Engineer: The target is a tRNA methyltransferase from Bacillaceae: MKLIQNMVNYKVNIITGAELFKYARQFNVKISREDAEKIADYVRGKQLDIFDDEARSKALKDIAKITSPLTAKEINRVFVLLAK

The starting nanobody, numbered sequentially, is: EVQLVESGGGLVQPGGSLRLSCAASGRTLRFFLVAWYRQAPGKGRELVAGILVFSLEFYADSVKGRFTISRDNAKNTLYLQMNSLRPEDTAVYYCAAARSYRGVVRLLERGEADYWGQGTLVTVSS

Structure prediction before any mutation:
């Protein structure tokens, strides 16, 4: 059932920092509002397929560089929710 | 842990409306992934609607434009508003909830939930 996967990928690729921060807090994922904005800016328009292990892994490495390794570890918990 | 109790089912004529409720007790649904499933006689259980991440709502093609899923965190209740009902909507309707670590795909594509309600029967007949 790829329809759900396509909808999730679409939303991720247009997500705002405010939406990401709100979602992260809803699921007790500990990232700052500033880092949420940086992550949202990073993913916007990249057509990231979070269900592709290699694309997801590269995104996490890039996020660690633009925020921190700890923030990347936390945001991976969101990716697990989305990909599994 | 969590108990889910559906209500609002019944007999309704084609074209009619019903609102299903799924009241949760034990823990708040706020932190859960949530969905409605249904099972018609002699058929497998199928996804009807779900609340995806980032407040996205998914609807099966057969119910798009007629059904609306919603959640009231203050009442700890999940709802399904069903309009323009058809005989093929006849089924037992179940609410389902999954803890966040299950993931949206596992709940919505695979039907893997931590908690299920007992179901409420909806019959659409003349």

Analyst: All structures and binding effects here are computed rather than measured.

Engineer: The first round is F54T in CDR2, where binder Phe54 has no assignable contacts because the starting pose is uncertain. Is predicted binding diminished?

Analyst: Yes, it is diminished. The variant's pose is also uncertain, so contacts cannot explain why. The starting design remains our template, the best so far.

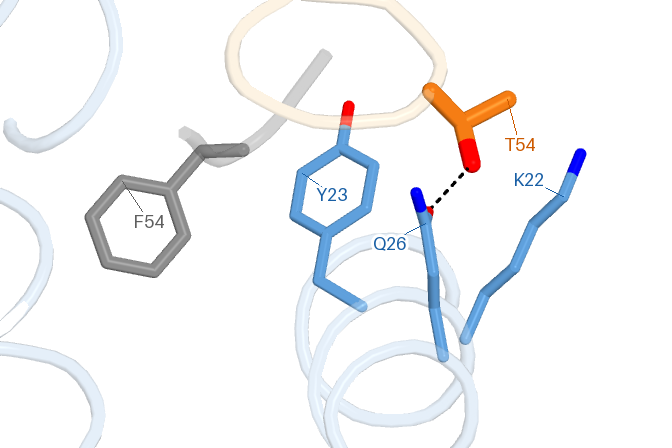
F54T is shown near target Lys22, Tyr23 and Gln26, with the old side chain gray, the new orange and target residues blue. Dashes in these pictures mark polar contacts in a single prediction; some don't hold up in repeat predictions, and the text doesn't count them.

Engineer: L52R/L56V replaces two CDR2 leucines, likewise without known contacts. Is the binder expected to stick better?

Analyst: No, predicted binding is worse. There is still no reliable pose to interpret, and the template stays.

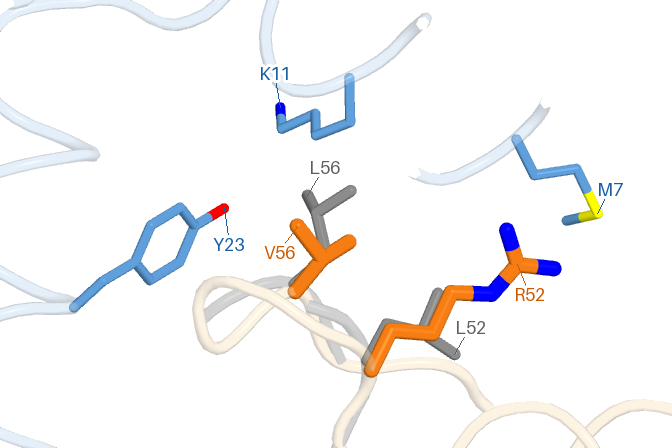
L52R/L56V is shown with target Met7, Lys11 and Tyr23.

Engineer: L29S/F32Y changes CDR1, where Leu29 and Phe32 have no established partners. Does it retain less predicted affinity than the template?

Analyst: No, it holds far more and becomes the template. In a now credible pose, binder Tyr32 rests against target Leu82 and hydrogen-bonds to its backbone, while binder Ser29 grazes target Gln26. The added tyrosine hydroxyl may anchor the loop, though this round cannot separate the two changes.

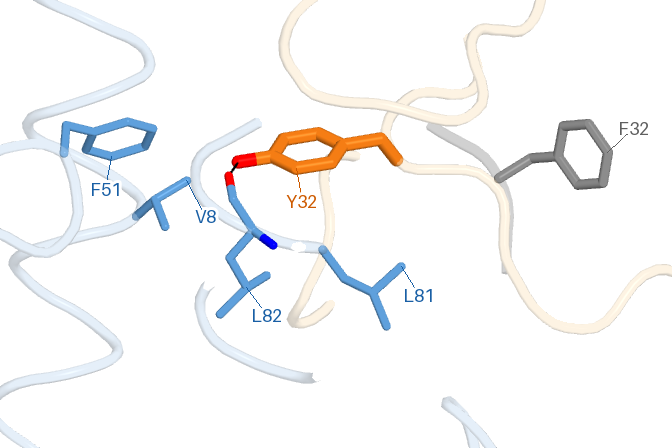
F32Y is shown with target Val8, Phe51, Leu81 and Leu82.

Engineer: Y32M replaces that tyrosine at target Leu82. Is modelled binding diminished?

Analyst: Yes, greatly, so Tyr32 stays. Binder Met32 still touches target Leu82 but lacks the hydrogen bond, and binder Leu52 loses target Met7. Binder Tyr101 gains a backbone hydrogen bond to target Leu81 and contact with Leu82, without compensating. Greasy contact alone seems insufficient at position 32.

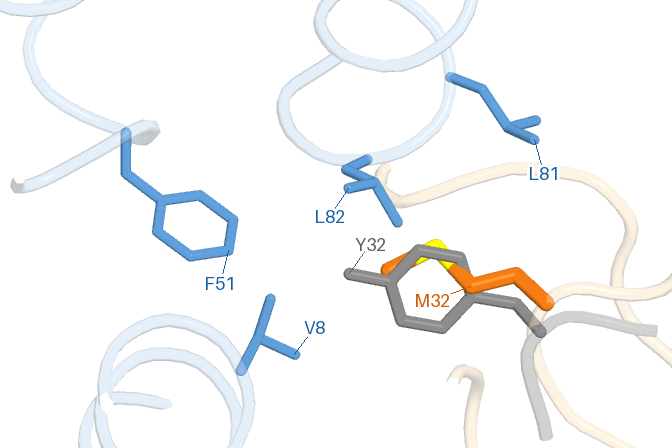
Y32M is shown with target Val8, Phe51, Leu81 and Leu82.

Engineer: V53S/E109K changes CDR2 Val53, which lies against target Leu82, and CDR3 Glu109, against target Met1. Does it improve predicted binding?

Analyst: No, it makes it far worse, and is dropped. No dependable pose remains. Lost hydrophobic contact, the charge reversal or both could be responsible.

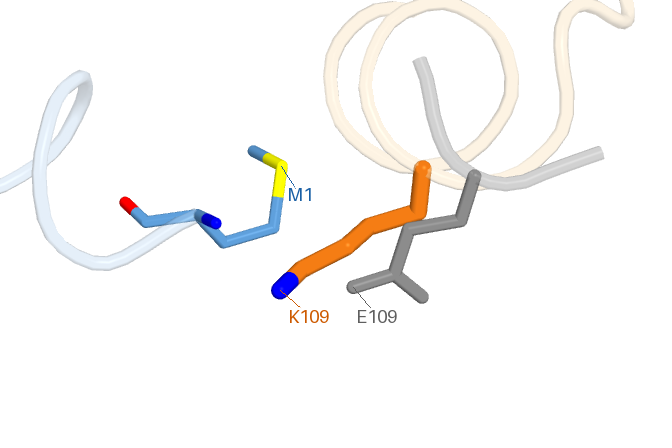
E109K is shown with target Met1.

Engineer: L52I/S100P alters binder Leu52, touching target Ile4 and Met7, and CDR3 Ser100, grazing target Lys84. Does it retain less computed affinity?

Analyst: Yes, far less, so the template stands. The binder's placement becomes uncertain. Isoleucine branches nearer the backbone and proline restricts the loop, so either might spoil the fit.

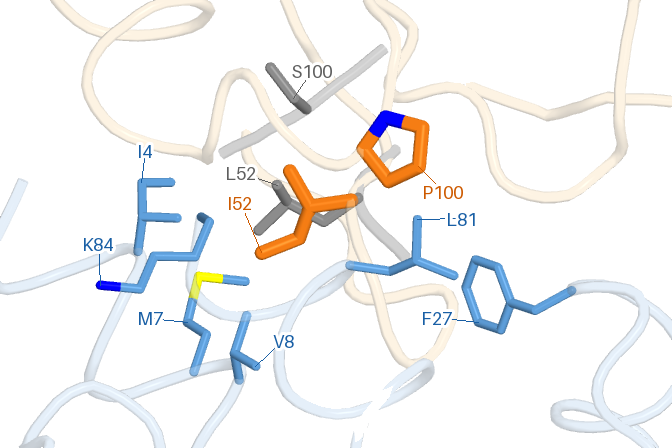
L52I/S100P is shown with target Ile4, Met7 and Lys84.

Engineer: V34M/S55D changes CDR1 Val34 and CDR2 Ser55, neither in steady contact with the target. Is predicted binding diminished?

Analyst: No, it is enhanced, and both changes enter the template. Binder Asp55 hydrogen-bonds to target Tyr23, while binder Met34 makes no lasting contact. Binder Arg30 also gains a hydrogen bond to the target's Gln26 backbone, and binder Phe54 reaches target Ile15. A carboxylate suits a tyrosine hydroxyl, which may explain the gain, but Met34 could help indirectly.

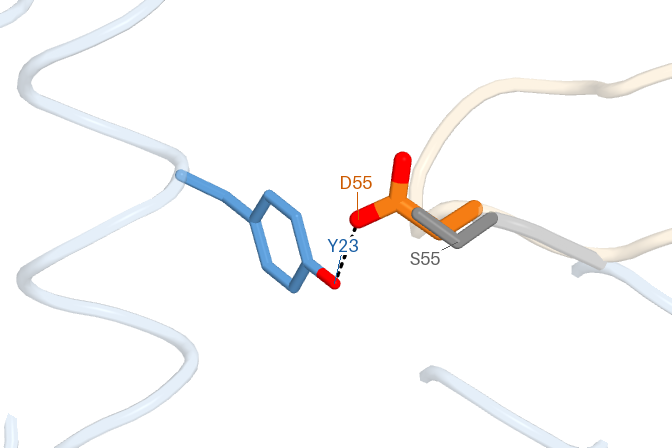
S55D is shown with target Tyr23.

Engineer: L56V/E109D shortens binder Leu56, lying on target Met7 and Lys11, and binder Glu109, on target Met1. Is it expected to stick better?

Analyst: No, predicted binding is worse, and neither change is kept. Val56 retains both partners, but Asp109 only brushes target Met1. Shorter reach at either position may loosen the fit.

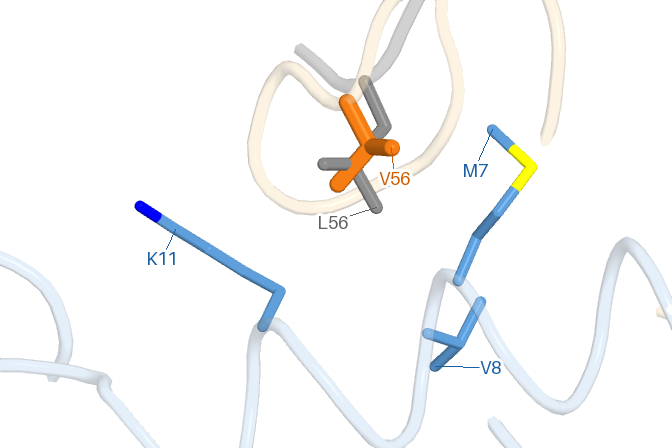
L56V is shown with target Met7, Val8 and Lys11.

Engineer: S29T/Y32E replaces binder Ser29, now against target Gln26, and binder Tyr32, hydrogen-bonded to target Leu82. Does it retain less predicted affinity?

Analyst: Yes, far less, and the template stays. The pose is unresolved. Glutamate has no ring and normally cannot donate a hydrogen bond, which fits the loss with Y32M, although Thr29 may contribute.

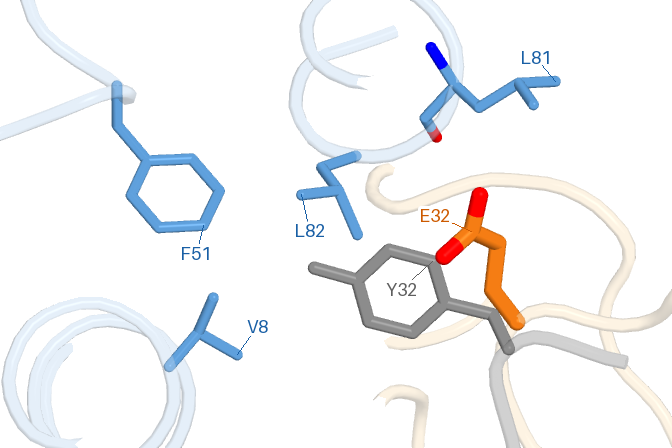
Y32E is shown with target Val8, Phe51, Leu81 and Leu82.

Engineer: In R30W/D55I, the outgoing binder Arg30 bonds to target Gln26's backbone and leans on Phe27, while binder Asp55 bonds to target Tyr23. Is computed binding diminished?

Analyst: Yes, sharply, so both originals stay. No trustworthy pose emerges. Isoleucine cannot replace the aspartate's hydrogen bond, and tryptophan lacks arginine's flexible reach; either could account for the loss.

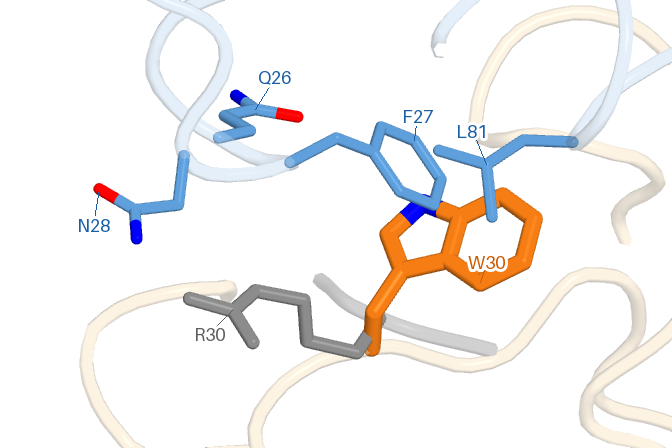
R30W is shown with target Gln26, Phe27, Asn28 and Leu81.

Engineer: R110L replaces CDR3 Arg110, which has no consistent target partner. Does it improve modelled binding?

Analyst: No, that stays roughly where it was, and the template keeps Arg110. Leu110 finds no steady partner either, probably explaining why the charge matters little.

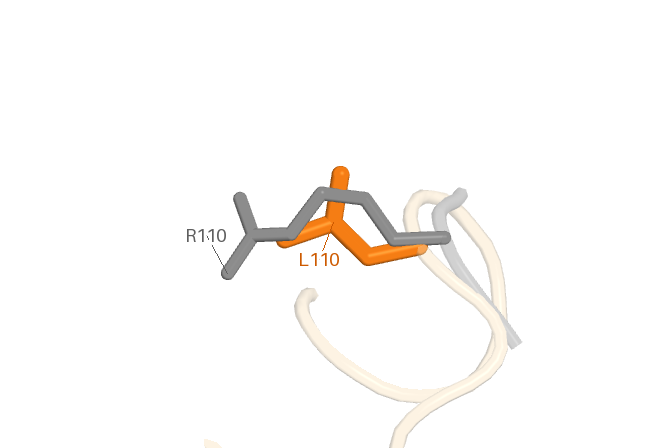
R110L is shown with no target residue close enough to draw.

Engineer: F54L changes binder Phe54, which contacts target Lys11, Val12, Ile15, Tyr23 and Leu82, its backbone hydrogen-bonding to Tyr23. Does it retain less predicted affinity?

Analyst: No, it holds more and becomes the template. Leu54 gives up target Val12 and Ile15 but keeps the rest, including the hydrogen bond. Binder Asp55 now also nestles against target Tyr23, and binder Leu56 reaches target Val8. A smaller hydrophobic side chain may let the loop settle closer. Smallness alone is unlikely to suffice, since threonine fares worse than phenylalanine in the starting design.

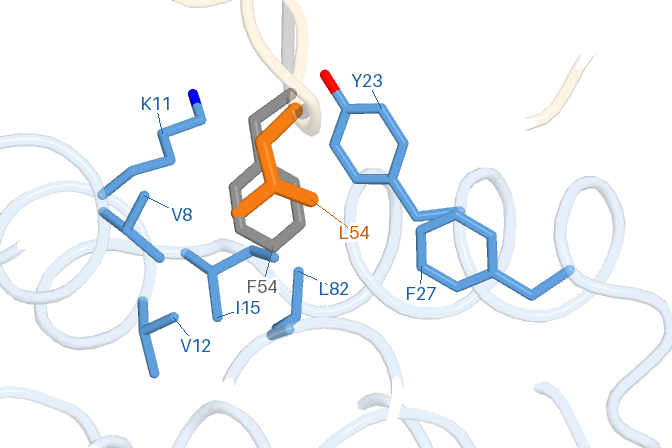
F54L is shown with target Lys11, Val12, Ile15, Tyr23 and Leu82.

Engineer: S100T adds a methyl group to binder Ser100, which skims target Lys84. Is predicted binding diminished?

Analyst: No, it is essentially undiminished, and the template stands. Thr100 touches target Lys84 just as lightly, so the methyl apparently adds little.

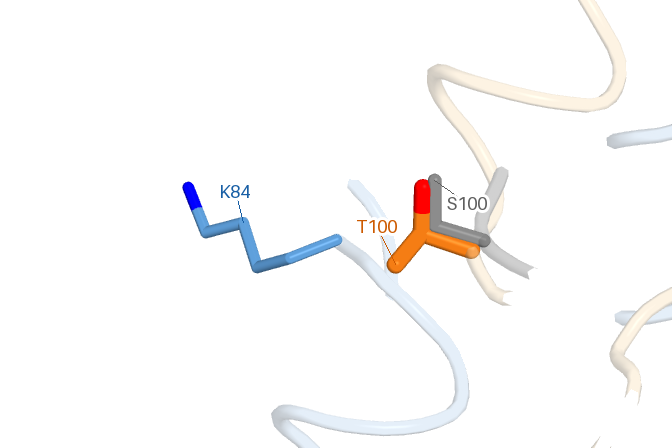
S100T is shown with target Lys84.

Engineer: Y32L/L54P replaces binder Tyr32, bonded to target Leu82, and binder Leu54, which meets target Lys11, Tyr23 and Leu82. Is it expected to stick better?

Analyst: No, predicted binding is far worse, and the pair is discarded. The binder cannot be placed reliably. Leucine lacks tyrosine's hydroxyl, while proline has no backbone NH and may disrupt the bond to target Tyr23. Either change could be responsible.

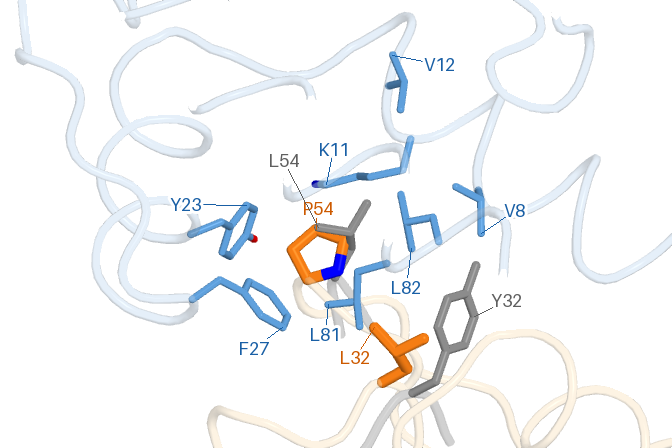
Y32L/L54P is shown with target Lys11, Tyr23, Leu81 and Leu82.

Engineer: R102Q/V105Y changes CDR3 Arg102, just reaching target Lys84, and CDR3 Val105, resting on target Met1. Does it retain less computed affinity?

Analyst: No, it retains about the same, so the template stays. Both positions keep their contacts. Binder Val104 gains contact with target Met1, and binder Glu109 bonds to that residue's backbone. Binder Tyr101 trades target Ile4 for Ala83. These shifts may offset one another.

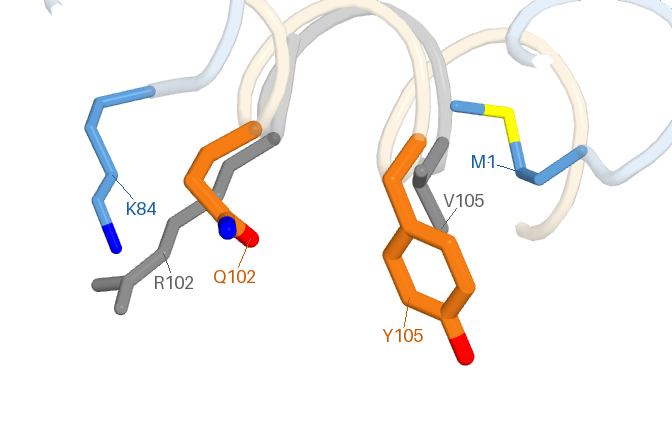
R102Q/V105Y is shown with target Met1 and Lys84.

Engineer: L56I reshapes binder Leu56, which sits against target Met7, Val8 and Lys11. Is modelled binding diminished?

Analyst: No, it is about level, and Leu56 stays. Ile56 meets the same partners, suggesting that this helical surface accepts either branching pattern at this size.

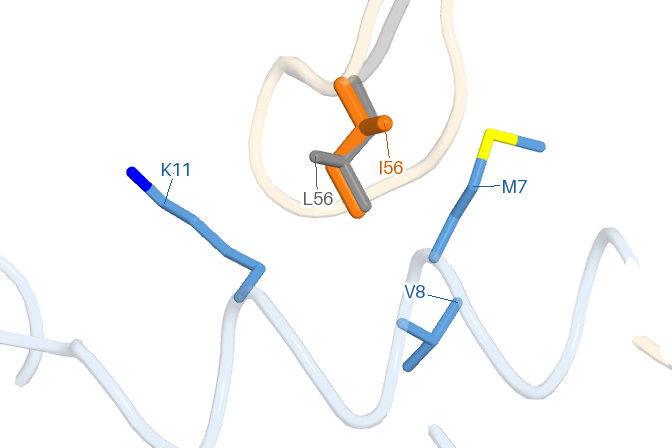
L56I is shown with target Met7, Val8 and Lys11.

Engineer: In Y101D/E109M, the outgoing CDR3 Tyr101 contacts target Met1, Ile4, Gln5, Phe51 and Lys84, hydrogen-bonding to Gln5. Binder Glu109 touches target Met1. Does the pair improve predicted binding?

Analyst: No, it makes it far worse, and is dropped. The pose becomes uncertain. A small, charged aspartate probably cannot cover the ring's largely nonpolar patch, though the effect of Met109 cannot be separated.

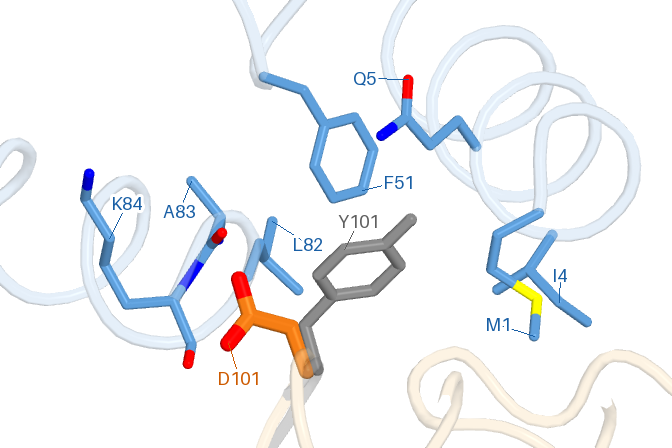
Y101D is shown with target Met1, Ile4, Gln5, Phe51 and Lys84.

Engineer: V104I enlarges CDR3 Val104, which lightly touches target Met1 and Ile4. Does it retain less predicted affinity?

Analyst: Yes, it retains less, so Val104 stays. Ile104 sits against target Met1. Binder Ser29 and Phe58 gain target Gln26 and Ile4 respectively, and binder Asp55 forms a salt bridge with target Lys22. Binder Tyr101 loses target Ile4, which may matter, but the contacts do not clearly explain the decline.

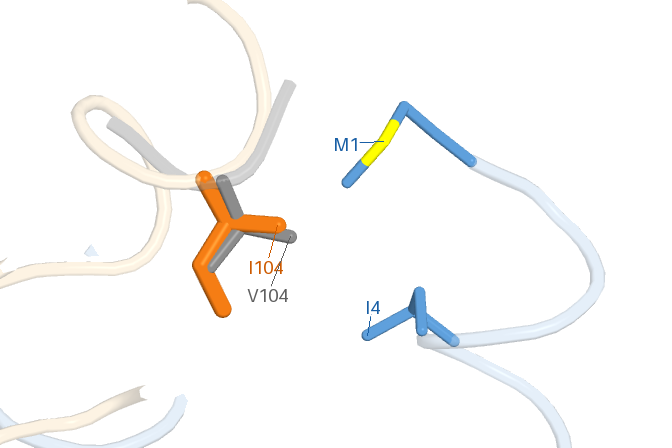
V104I is shown with target Met1 and Ile4.

Engineer: R102Y replaces binder Arg102, in glancing contact with target Lys84. Is computed binding diminished?

Analyst: No, it is roughly unchanged, and the template stands. Tyr102 also just grazes target Lys84, suggesting a tolerant position at the interface's edge.

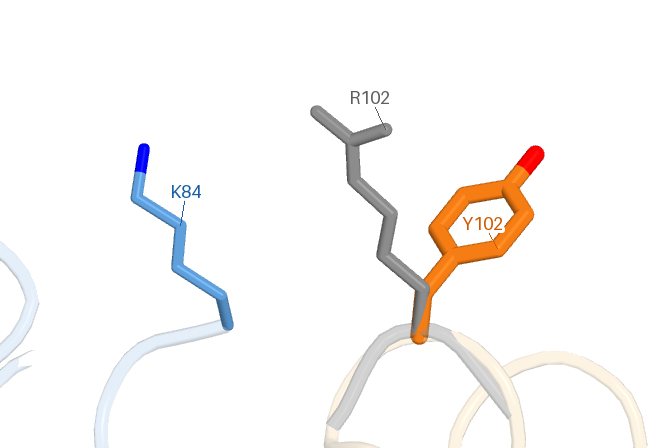
R102Y is shown with target Lys84.

Engineer: Which design is best overall?

Analyst: The template carrying L29S/F32Y/V34M/F54L/S55D, predicted to bind far better than the start, and with a well-defined interface: EVQLVESGGGLVQPGGSLRLSCAASGRTSRFYLMAWYRQAPGKGRELVAGILVLDLEFYADSVKGRFTISRDNAKNTLYLQMNSLRPEDTAVYYCAAARSYRGVVRLLERGEADYWGQGTLVTVSS

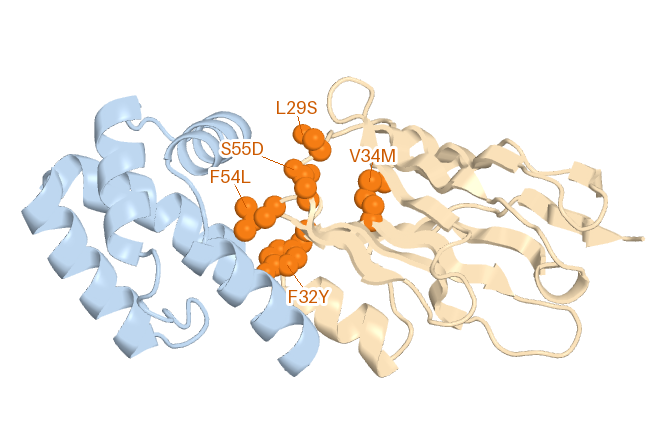
The whole final complex is shown with the target pale blue, the binder pale orange and side chains differing from the start as orange spheres.

Engineer: What does this target want from a binder?

Analyst: The predictions favor hydrophobic contact along its helices, supported by hydrogen bonds. In CDR2, Leu52, Leu56 and Phe58 gather around target Met7, Val53 meets target Phe27 and Leu82, and Leu54 and Asp55 engage target Tyr23. Binder position 54 prefers leucine to phenylalanine, 55 appears to suit a hydrogen-bond acceptor, and 56 takes leucine or isoleucine.

In CDR1, they favor side chains that donate to the target's backbone: Arg30 to target Gln26 and, with more direct evidence, Tyr32 to target Leu82. In CDR3, aromatic Tyr101 covers the patch around target Ile4 and Gln5, while binder Val105, Leu108 and Glu109 surround target Met1.

In the binder, they disfavor replacing Tyr32 or enlarging Val104 to isoleucine. Loop prolines, a polar residue at 53, shortening 56 and 109, and replacing Arg30, Leu52, Asp55 or Tyr101 also look risky, though that evidence comes from paired changes. Threonine at 100 and the changes tried at 102 and 110 make little predicted difference.